Meeting a Basic Surface: A Minibinder Against the Doc Toxin

The target is Doc, the death on curing protein from Gemmataceae, shown here as a sequence that may be one domain of it. Doc proteins are the toxin half of bacterial toxin–antitoxin pairs.

Target sequence: MSFDVSANAREDVAAAIRVYNTHPEPNGGALLAEIEAAFVRIAEMPRLCSPVEDGVPGCEIREYFIERFRQRVIYLMNGDDVLVVAVVHATRRTGAWHRNLPTDPPAGAS

The site poses a problem of mixed chemistry. Arginines R18, R68, R70, R92, R93 and R99 make it strongly basic, and histidines H23 and H89 add polar character. Between them lie apolar patches around V19, Y20, P24 and F69, and a lone acid, E25, sits on a loop. A binder must answer the charge without neglecting the greasy ground between. The starting design is a 90-residue minibinder that meets the site with helix 1, helix 2 and the loop joining them.

Starting binder sequence: MSAEERRIRRRLRRAARRFREELEGFPDEFESDEGLEEFVADVLDEMLERVLRTPAGRRNAAFVVRELREILREFREFFSFSALRRELAQ

Folding the sequences together gives this model.
């Protein structure tokens, strides 16, 4: 089993942290800690988290929800391998994270 | 207004300005102004909770709440300007 975080997901995390670091009592560290805990939980038992409702046919995509910050940690399964593809706030539009998905389809897929 | 209240106002207003600047740099990925407003309200609510955990925030809790409500109202006006700007840019 491997666990990785895509470049786009790392950018999502950085942008979210910058938002909470605008506070007069900066809070990006608390968000980062919650995200890191989510990564640990996903890596330990990736199929305990719910499938996303805005998924893509043919892909196994699940989410871990960070309740305090209302962040969806969205990850793609390939067998037992995990790729975190997005970290988006619950108020983002349906499918906002789809552009984060890998764009290299397998040979022979249409 | 007390010296402590003036300091709190300055810090909240600076934070709100910086937050607005971050929003302007975000991709436009909200389905509606309602989704964006809900996101802003969530962020400000977390700001409120963090400030209220400080001694100065607790001493001035009513003032902090009033300031953040006014800031939220200003964000609503900003959303209206942003929507109009997008329409006019087309």

Every structure and every outcome below was computed, not measured, so each effect on binding is a prediction. Each step altered the running best, the most favorable design so far.

Step 1. The mutations were E31F in the loop and E38P in helix 2. Together they were predicted to be severely damaging, and the starting design remained the running best. The binder's E31 had packed against the target's R93, whereas F31 lay against R92. E38 had formed a salt bridge with R70 and touched T91; P38 kept only T91. Nearby, E29 lost its salt bridge with R92 and its backbone pairing with R93. Fewer acids paired with arginines is a plausible reason, though the two mutations were not separated.

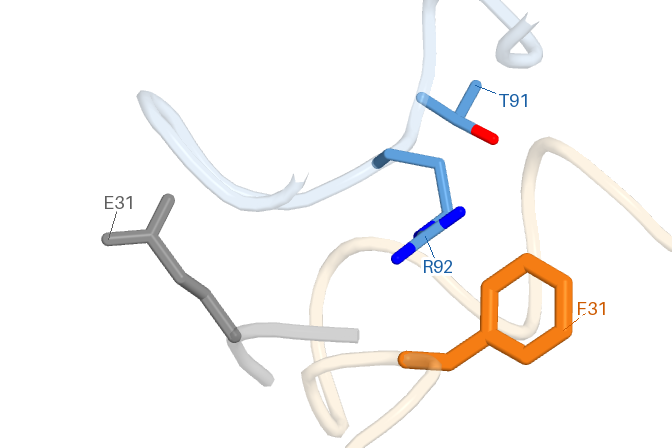
E31F near target residues T91 and R92, with the old side chain in gray, the new one in orange and the target in blue. In every panel, a dashed line is a polar contact in that particular model; the discussion ignores those that don't recur across predictions.

Step 2. F30L in the loop was combined with E46Q in helix 2. The pair was predicted to impair binding, so the running best did not change. F30 had packed on the target's T91 and R92, and L30 kept only R92. E46 had packed on Y20 and F69, hydrogen-bonded to N27 and formed a salt bridge with R68. Q46 kept Y20 and gained a hydrogen bond to the backbone of R68. Glutamine carries no charge, which may matter beside an arginine, but F30L could share the blame.

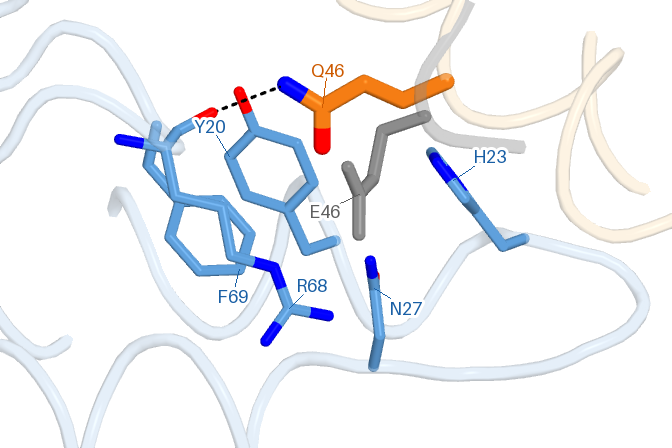
E46Q beside target residues Y20, H23, N27, R68 and F69.

Step 3. D42A, in helix 2, was made alone. It was predicted to be harmful, and the running best stood. D42 had formed a salt bridge with the target's R70 and both hydrogen-bonded to and packed on H89. A42 made only slight contact with H89. The likely reason is that alanine, small and uncharged, cannot replace either polar interaction.

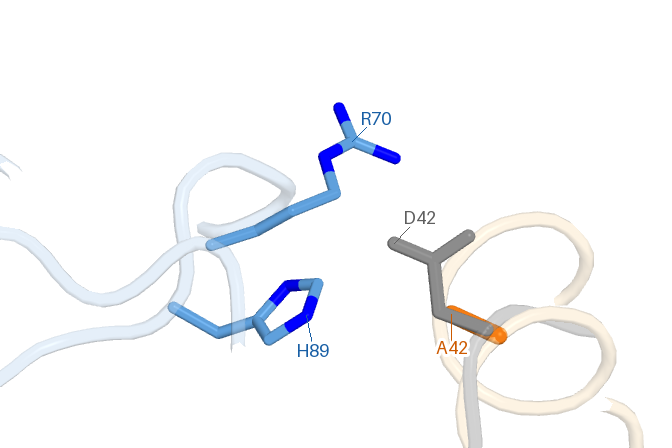
D42A beside target residues R70 and H89.

Step 4. M47A, also in helix 2, was the only mutation. It was predicted to be harmless, with no clear change either way, and was not carried forward. M47 had packed on the target's H23 and P24; A47 still reached H23. Elsewhere the binder's D42 lost its salt bridge with R70, while E29 and E31 gained hydrogen bonds to R92 and to the backbone of T94. These gains may have offset the losses.

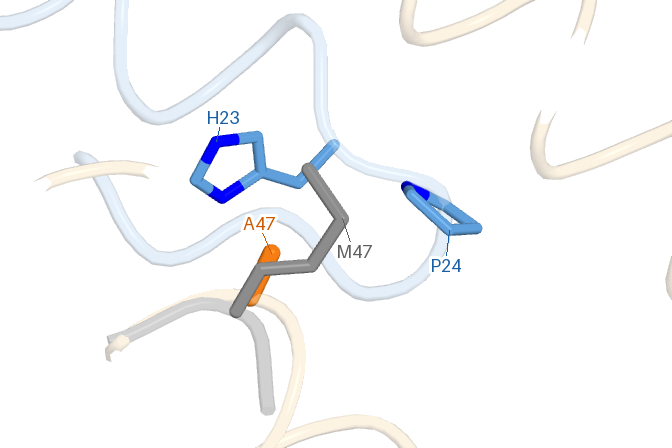
M47A beside target residues H23 and P24.

Step 5. F26Y and E31L both fell in the loop. The combination was predicted to be highly damaging, and the running best was kept. F26 had packed on the target's A15, V19 and R92, and E31 on R93. The variant's modelled placement was too uncertain for its new contacts to be read, so they cannot say which mutation mattered or why.

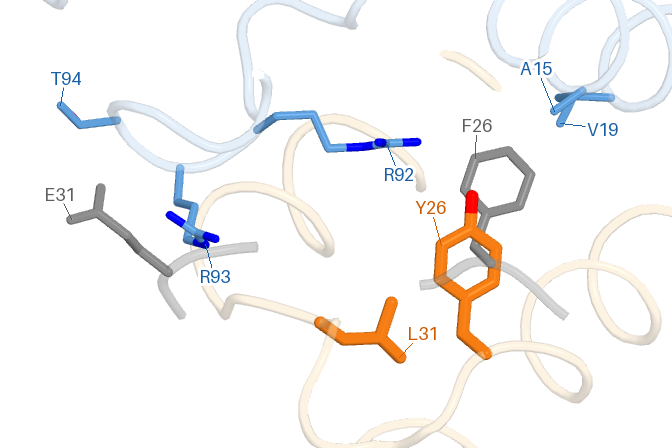
F26Y and E31L laid onto the earlier design's pose, with target residues A15, V19, R92, R93 and T94.

Step 6. F19L in helix 1 was paired with G35A in helix 2. Together they were predicted to improve binding, and the design carrying both became the running best. F19 had packed on the target's V19 and T22; L19, smaller but still apolar, kept T22. Position 35 made only slight contact with T91 before and after. Elsewhere, E31 gained a hydrogen bond to the backbone of T94, and R50 one to the backbone of E25. Those gains may have helped, but the contacts do not show which mutation deserves the credit.

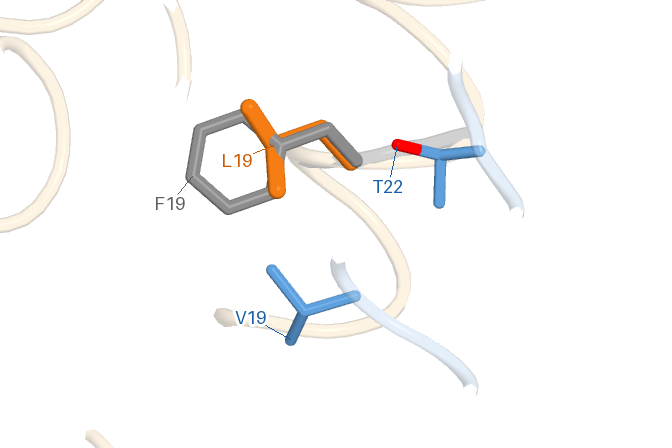
F19L beside target residues V19 and T22.

Step 7. L19P in helix 1 and E29D in the loop were tried on the new running best. They were predicted to be severely harmful and were not kept. L19 had packed on the target's T22. E29 had packed on R92, formed salt bridges with R92 and R99, and paired backbone to backbone with R93. The model gave no trustworthy position for the altered binder, so the cause is open. Aspartate does retain the negative charge, so loss of charge is not an explanation.

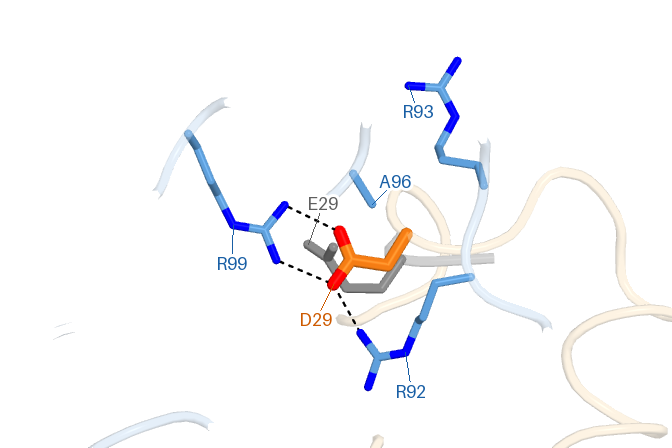
E29D beside target residues R92, R93, A96 and R99.

Step 8. F26Y in the loop returned, this time with D42V in helix 2. The pair was predicted to impair binding greatly, leaving the running best in place. Y26 packed on the target's A15, V19 and R92, where F26 had only grazed A15. V42, however, lost D42's salt bridge with R70 and hydrogen bond to H89, keeping only slight contact with both. As with D42A, an uncharged side chain cannot pair with the arginine, a probable contributor, though F26Y's share is unknown.

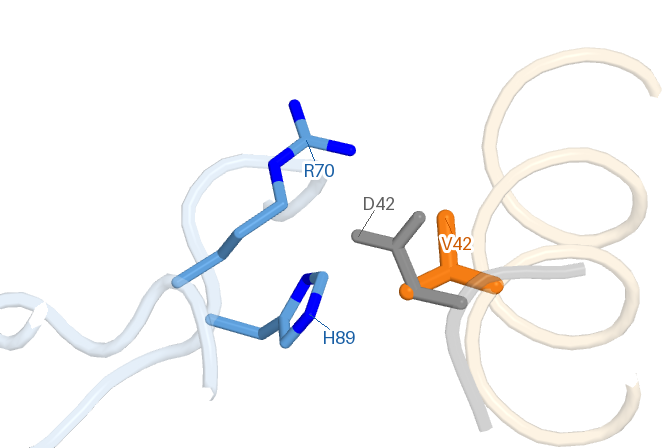
D42V beside target residues R70 and H89.

Step 9. F30E in the loop was joined by M47N in helix 2. This combination was predicted to be profoundly damaging, and the running best was retained. F30 had packed on the target's T91 and R92, with a backbone hydrogen bond to R93. M47 had packed on H23 and P24, with a backbone hydrogen bond to H23. The variant could not be placed reliably. Both mutations put polar groups where apolar ones had packed, which may be why.

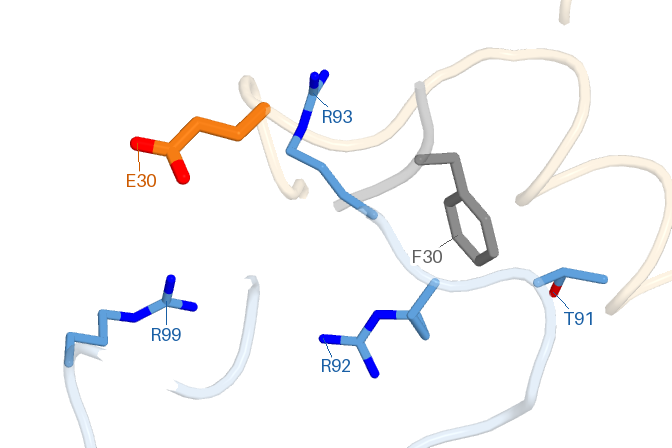
F30E laid onto the earlier design's pose, with target residues T91, R92, R93 and R99.

Step 10. M47V and V51A both lay in helix 2. Together they were predicted to be very harmful, so the running best held. M47's packing on the target's H23 and P24 disappeared, as did its backbone hydrogen bond to H23, and V51 lost its faint contact with P24. L19 also came away from T22, and R50 lost its hydrogen bond to the backbone of E25. Smaller side chains that leave the surface less well covered are a possible reason, but M47A had been harmless in the starting design, so size at position 47 alone is not a sufficient one.

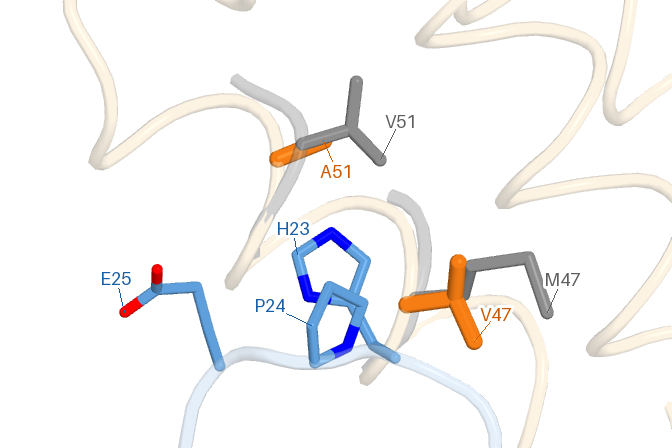
M47V and V51A beside target residues H23, P24 and E25.

Step 11. R50H, in helix 2, was tested alone. It was predicted to impair binding, and the running best was unchanged. R50 had hydrogen-bonded to the backbones of the target's E25 and P26 and packed on N27. H50 kept the bond to E25 and packed on that residue instead, while the binder's T54 lost its contact with E25. The contacts shifted, but they do not settle why the result was worse.

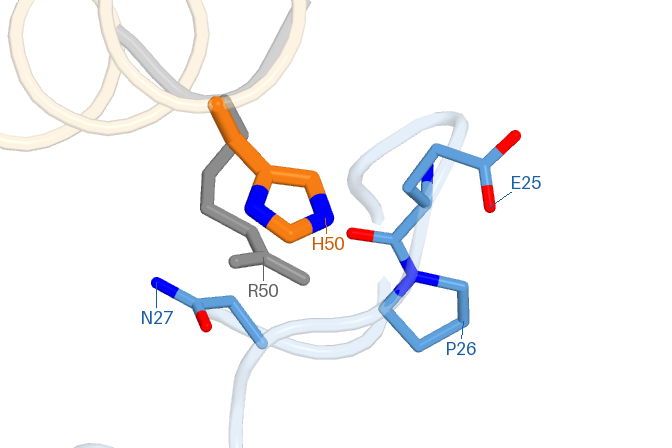
R50H beside target residues E25, P26 and N27.

Step 12. E29Q in the loop accompanied M47L in helix 2. The pair was predicted to be severely damaging and was dropped. Q29 kept the packing on the target's R92 and the backbone pairing with R93, but a hydrogen bond to R92 replaced the salt bridges with R92 and R99. L47 packed on T22 rather than H23 and P24. Helix 1 shifted its contacts too, and R11 lost its salt bridge with E25. Weaker charge pairing may explain part of this, but neither mutation was isolated.

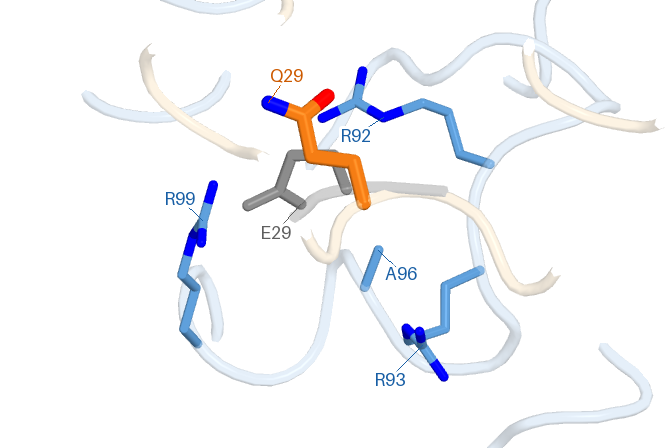
E29Q beside target residues R92, R93, A96 and R99.

Step 13. F30Y in the loop and M47F in helix 2 each introduced or kept an aromatic ring. They were predicted to be harmful together, and the running best stayed. Y30 still packed on the target's T91 and R92 but lost the backbone hydrogen bond to R93. F47 kept H23 while losing P24 and the backbone hydrogen bond to H23. Aromatic character alone evidently did not preserve these contacts, and the two effects cannot be divided.

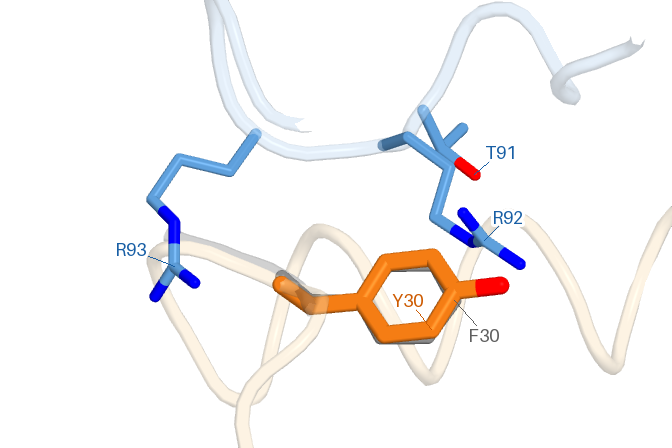
F30Y beside target residues T91, R92 and R93.

Step 14. L12V in helix 1 was combined with E31P in the loop. The result was predicted to be damaging, so neither was carried forward. Position 12 touched the target's P24 only lightly in both forms. P31 still packed on R93 but lost E31's hydrogen bond to the backbone of T94. L19 also left T22, and M47 lost its backbone hydrogen bond to H23. The contacts do not identify which change was decisive.

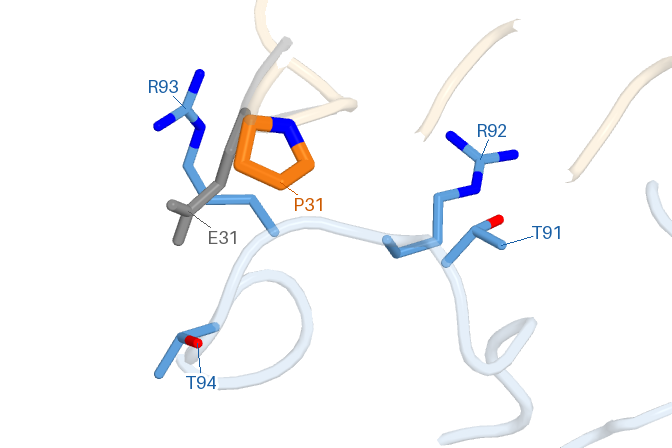
E31P beside target residues T91, R92, R93 and T94.

Step 15. R50N, in helix 2, was made alone. It was predicted to be advantageous and became part of the running best. N50 kept the hydrogen bond to the backbone of the target's E25 but gave up the one to P26 and the packing on N27. E46 gained contact with H23, while M47 lost its backbone hydrogen bond there. Removing a positive charge from a basic neighborhood might help, yet R50H also reduced charge and did worse, so charge alone does not explain the result.

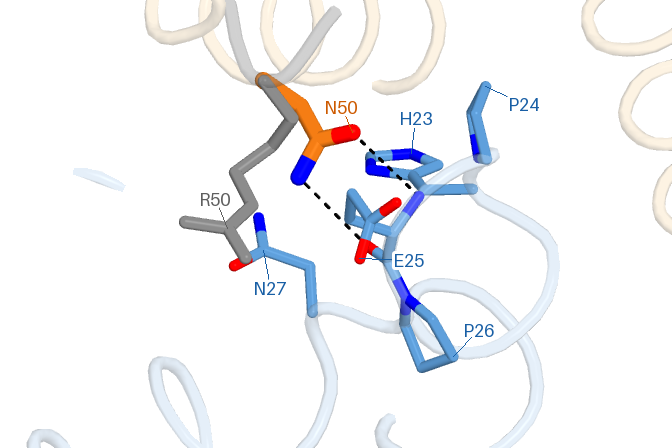
R50N beside target residues H23, P24, E25, P26 and N27.

Step 16. E46D in helix 2 was paired with S82E in helix 3. Together they were predicted to be tolerated, with no real gain, and the running best remained. D46 lost the salt bridge with the target's R68 and the packing on H23 and F69, but still packed on Y20 and hydrogen-bonded to both H23 and N27. Position 82 had no lasting contact in either form. Aspartate's retained charge and polar contacts may have compensated for its shorter reach.

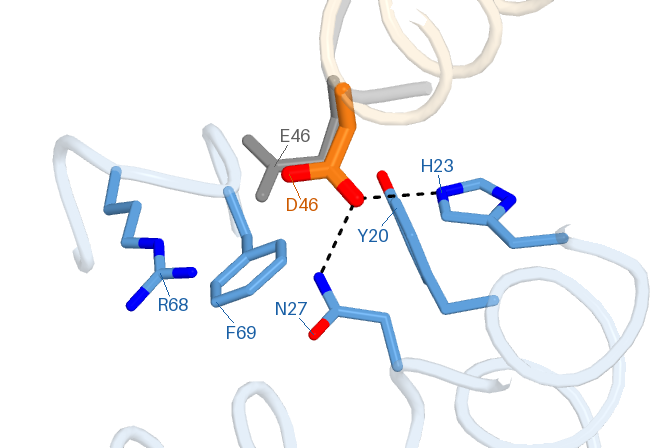
E46D beside target residues Y20, H23, N27, R68 and F69.

Step 17. L12F and E22W both lay in helix 1. They were predicted to impair binding severely, and the running best was preserved. F12 packed more firmly on the target's P24. W22 packed on V19 and hydrogen-bonded to the backbone of the target's A15, but E22's salt bridge with R18 was gone. The binder's own A15 lost H23 and P24, and L19 lost T22. Replacing an acid with a bulky neutral ring is a likely contributor, though L12F was not tested apart.

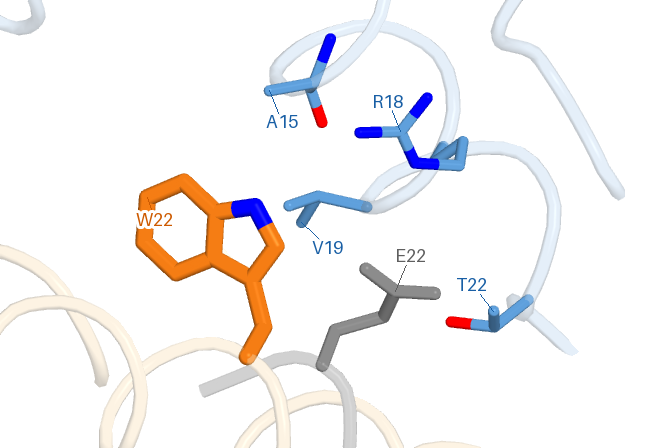
E22W beside target residues A15, R18, V19 and T22.

Step 18. E31A, in the loop, was the sole mutation. It was predicted to be harmless, neither better nor worse, and the running best was left as it was. E31 had packed on the target's R93 and hydrogen-bonded to the backbone of T94; A31 made only slight contact with R93. This suggests that E31's contacts contributed little, and that losing them does not by itself account for the harm seen with E31P.

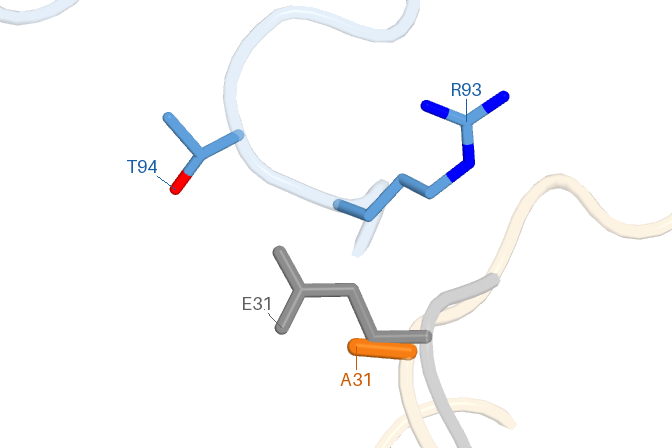
E31A beside target residues R93 and T94.

The overall best was therefore the design from step 15, which carries F19L/G35A/R50N. It was predicted to be far better than the starting design.

Final binder sequence: MSAEERRIRRRLRRAARRLREELEGFPDEFESDEALEEFVADVLDEMLENVLRTPAGRRNAAFVVRELREILREFREFFSFSALRRELAQ

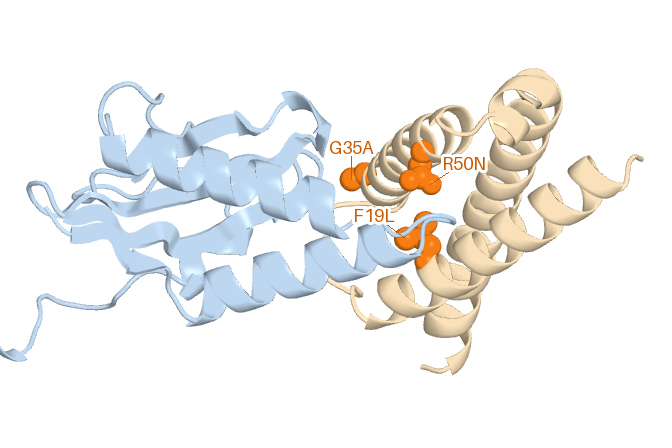
The whole final complex, with the target in pale blue, the binder in pale orange and the side chains that differ from the start as orange spheres.

What this target wants, as far as the predictions favor anything, is an acidic binder face with apolar side chains set among the charges. The clearest case is position 42, where aspartate serves R70 and H89: alanine alone was harmful, and valine appeared in a losing pair. Acids also suit positions 22, 29, 38 and 46, facing R18, R92, R70 and R68. Their neutral replacements all lost, but always beside another mutation, so that support is weaker. Aspartate was tolerated at 46 alongside S82E, whereas at 29 it was in a pair that failed. R11 pairs with the lone acid E25 and was never varied.

Apolar side chains belong at positions 19, 26, 30 and 47. Leucine at 19 is favored together with alanine at 35. Phenylalanine is the safer choice at 26 and 30, since every replacement tried there was in a losing combination. Position 47 tolerated alanine in the starting design, but valine, asparagine, leucine and phenylalanine all came in losing pairs. At position 50, a small polar asparagine is favored over arginine and histidine, for reasons the contacts leave open. Position 31 can give up its acid for alanine.

The predictions advise against removing acids that face arginines, above all D42, and against placing polar groups where F30 and M47 pack. Proline was in a losing pair at 19, 31 and 38, so it is a poor first choice there. A new contact is no guarantee of a gain: W22 and Y26 both made them in designs that were predicted to be much worse.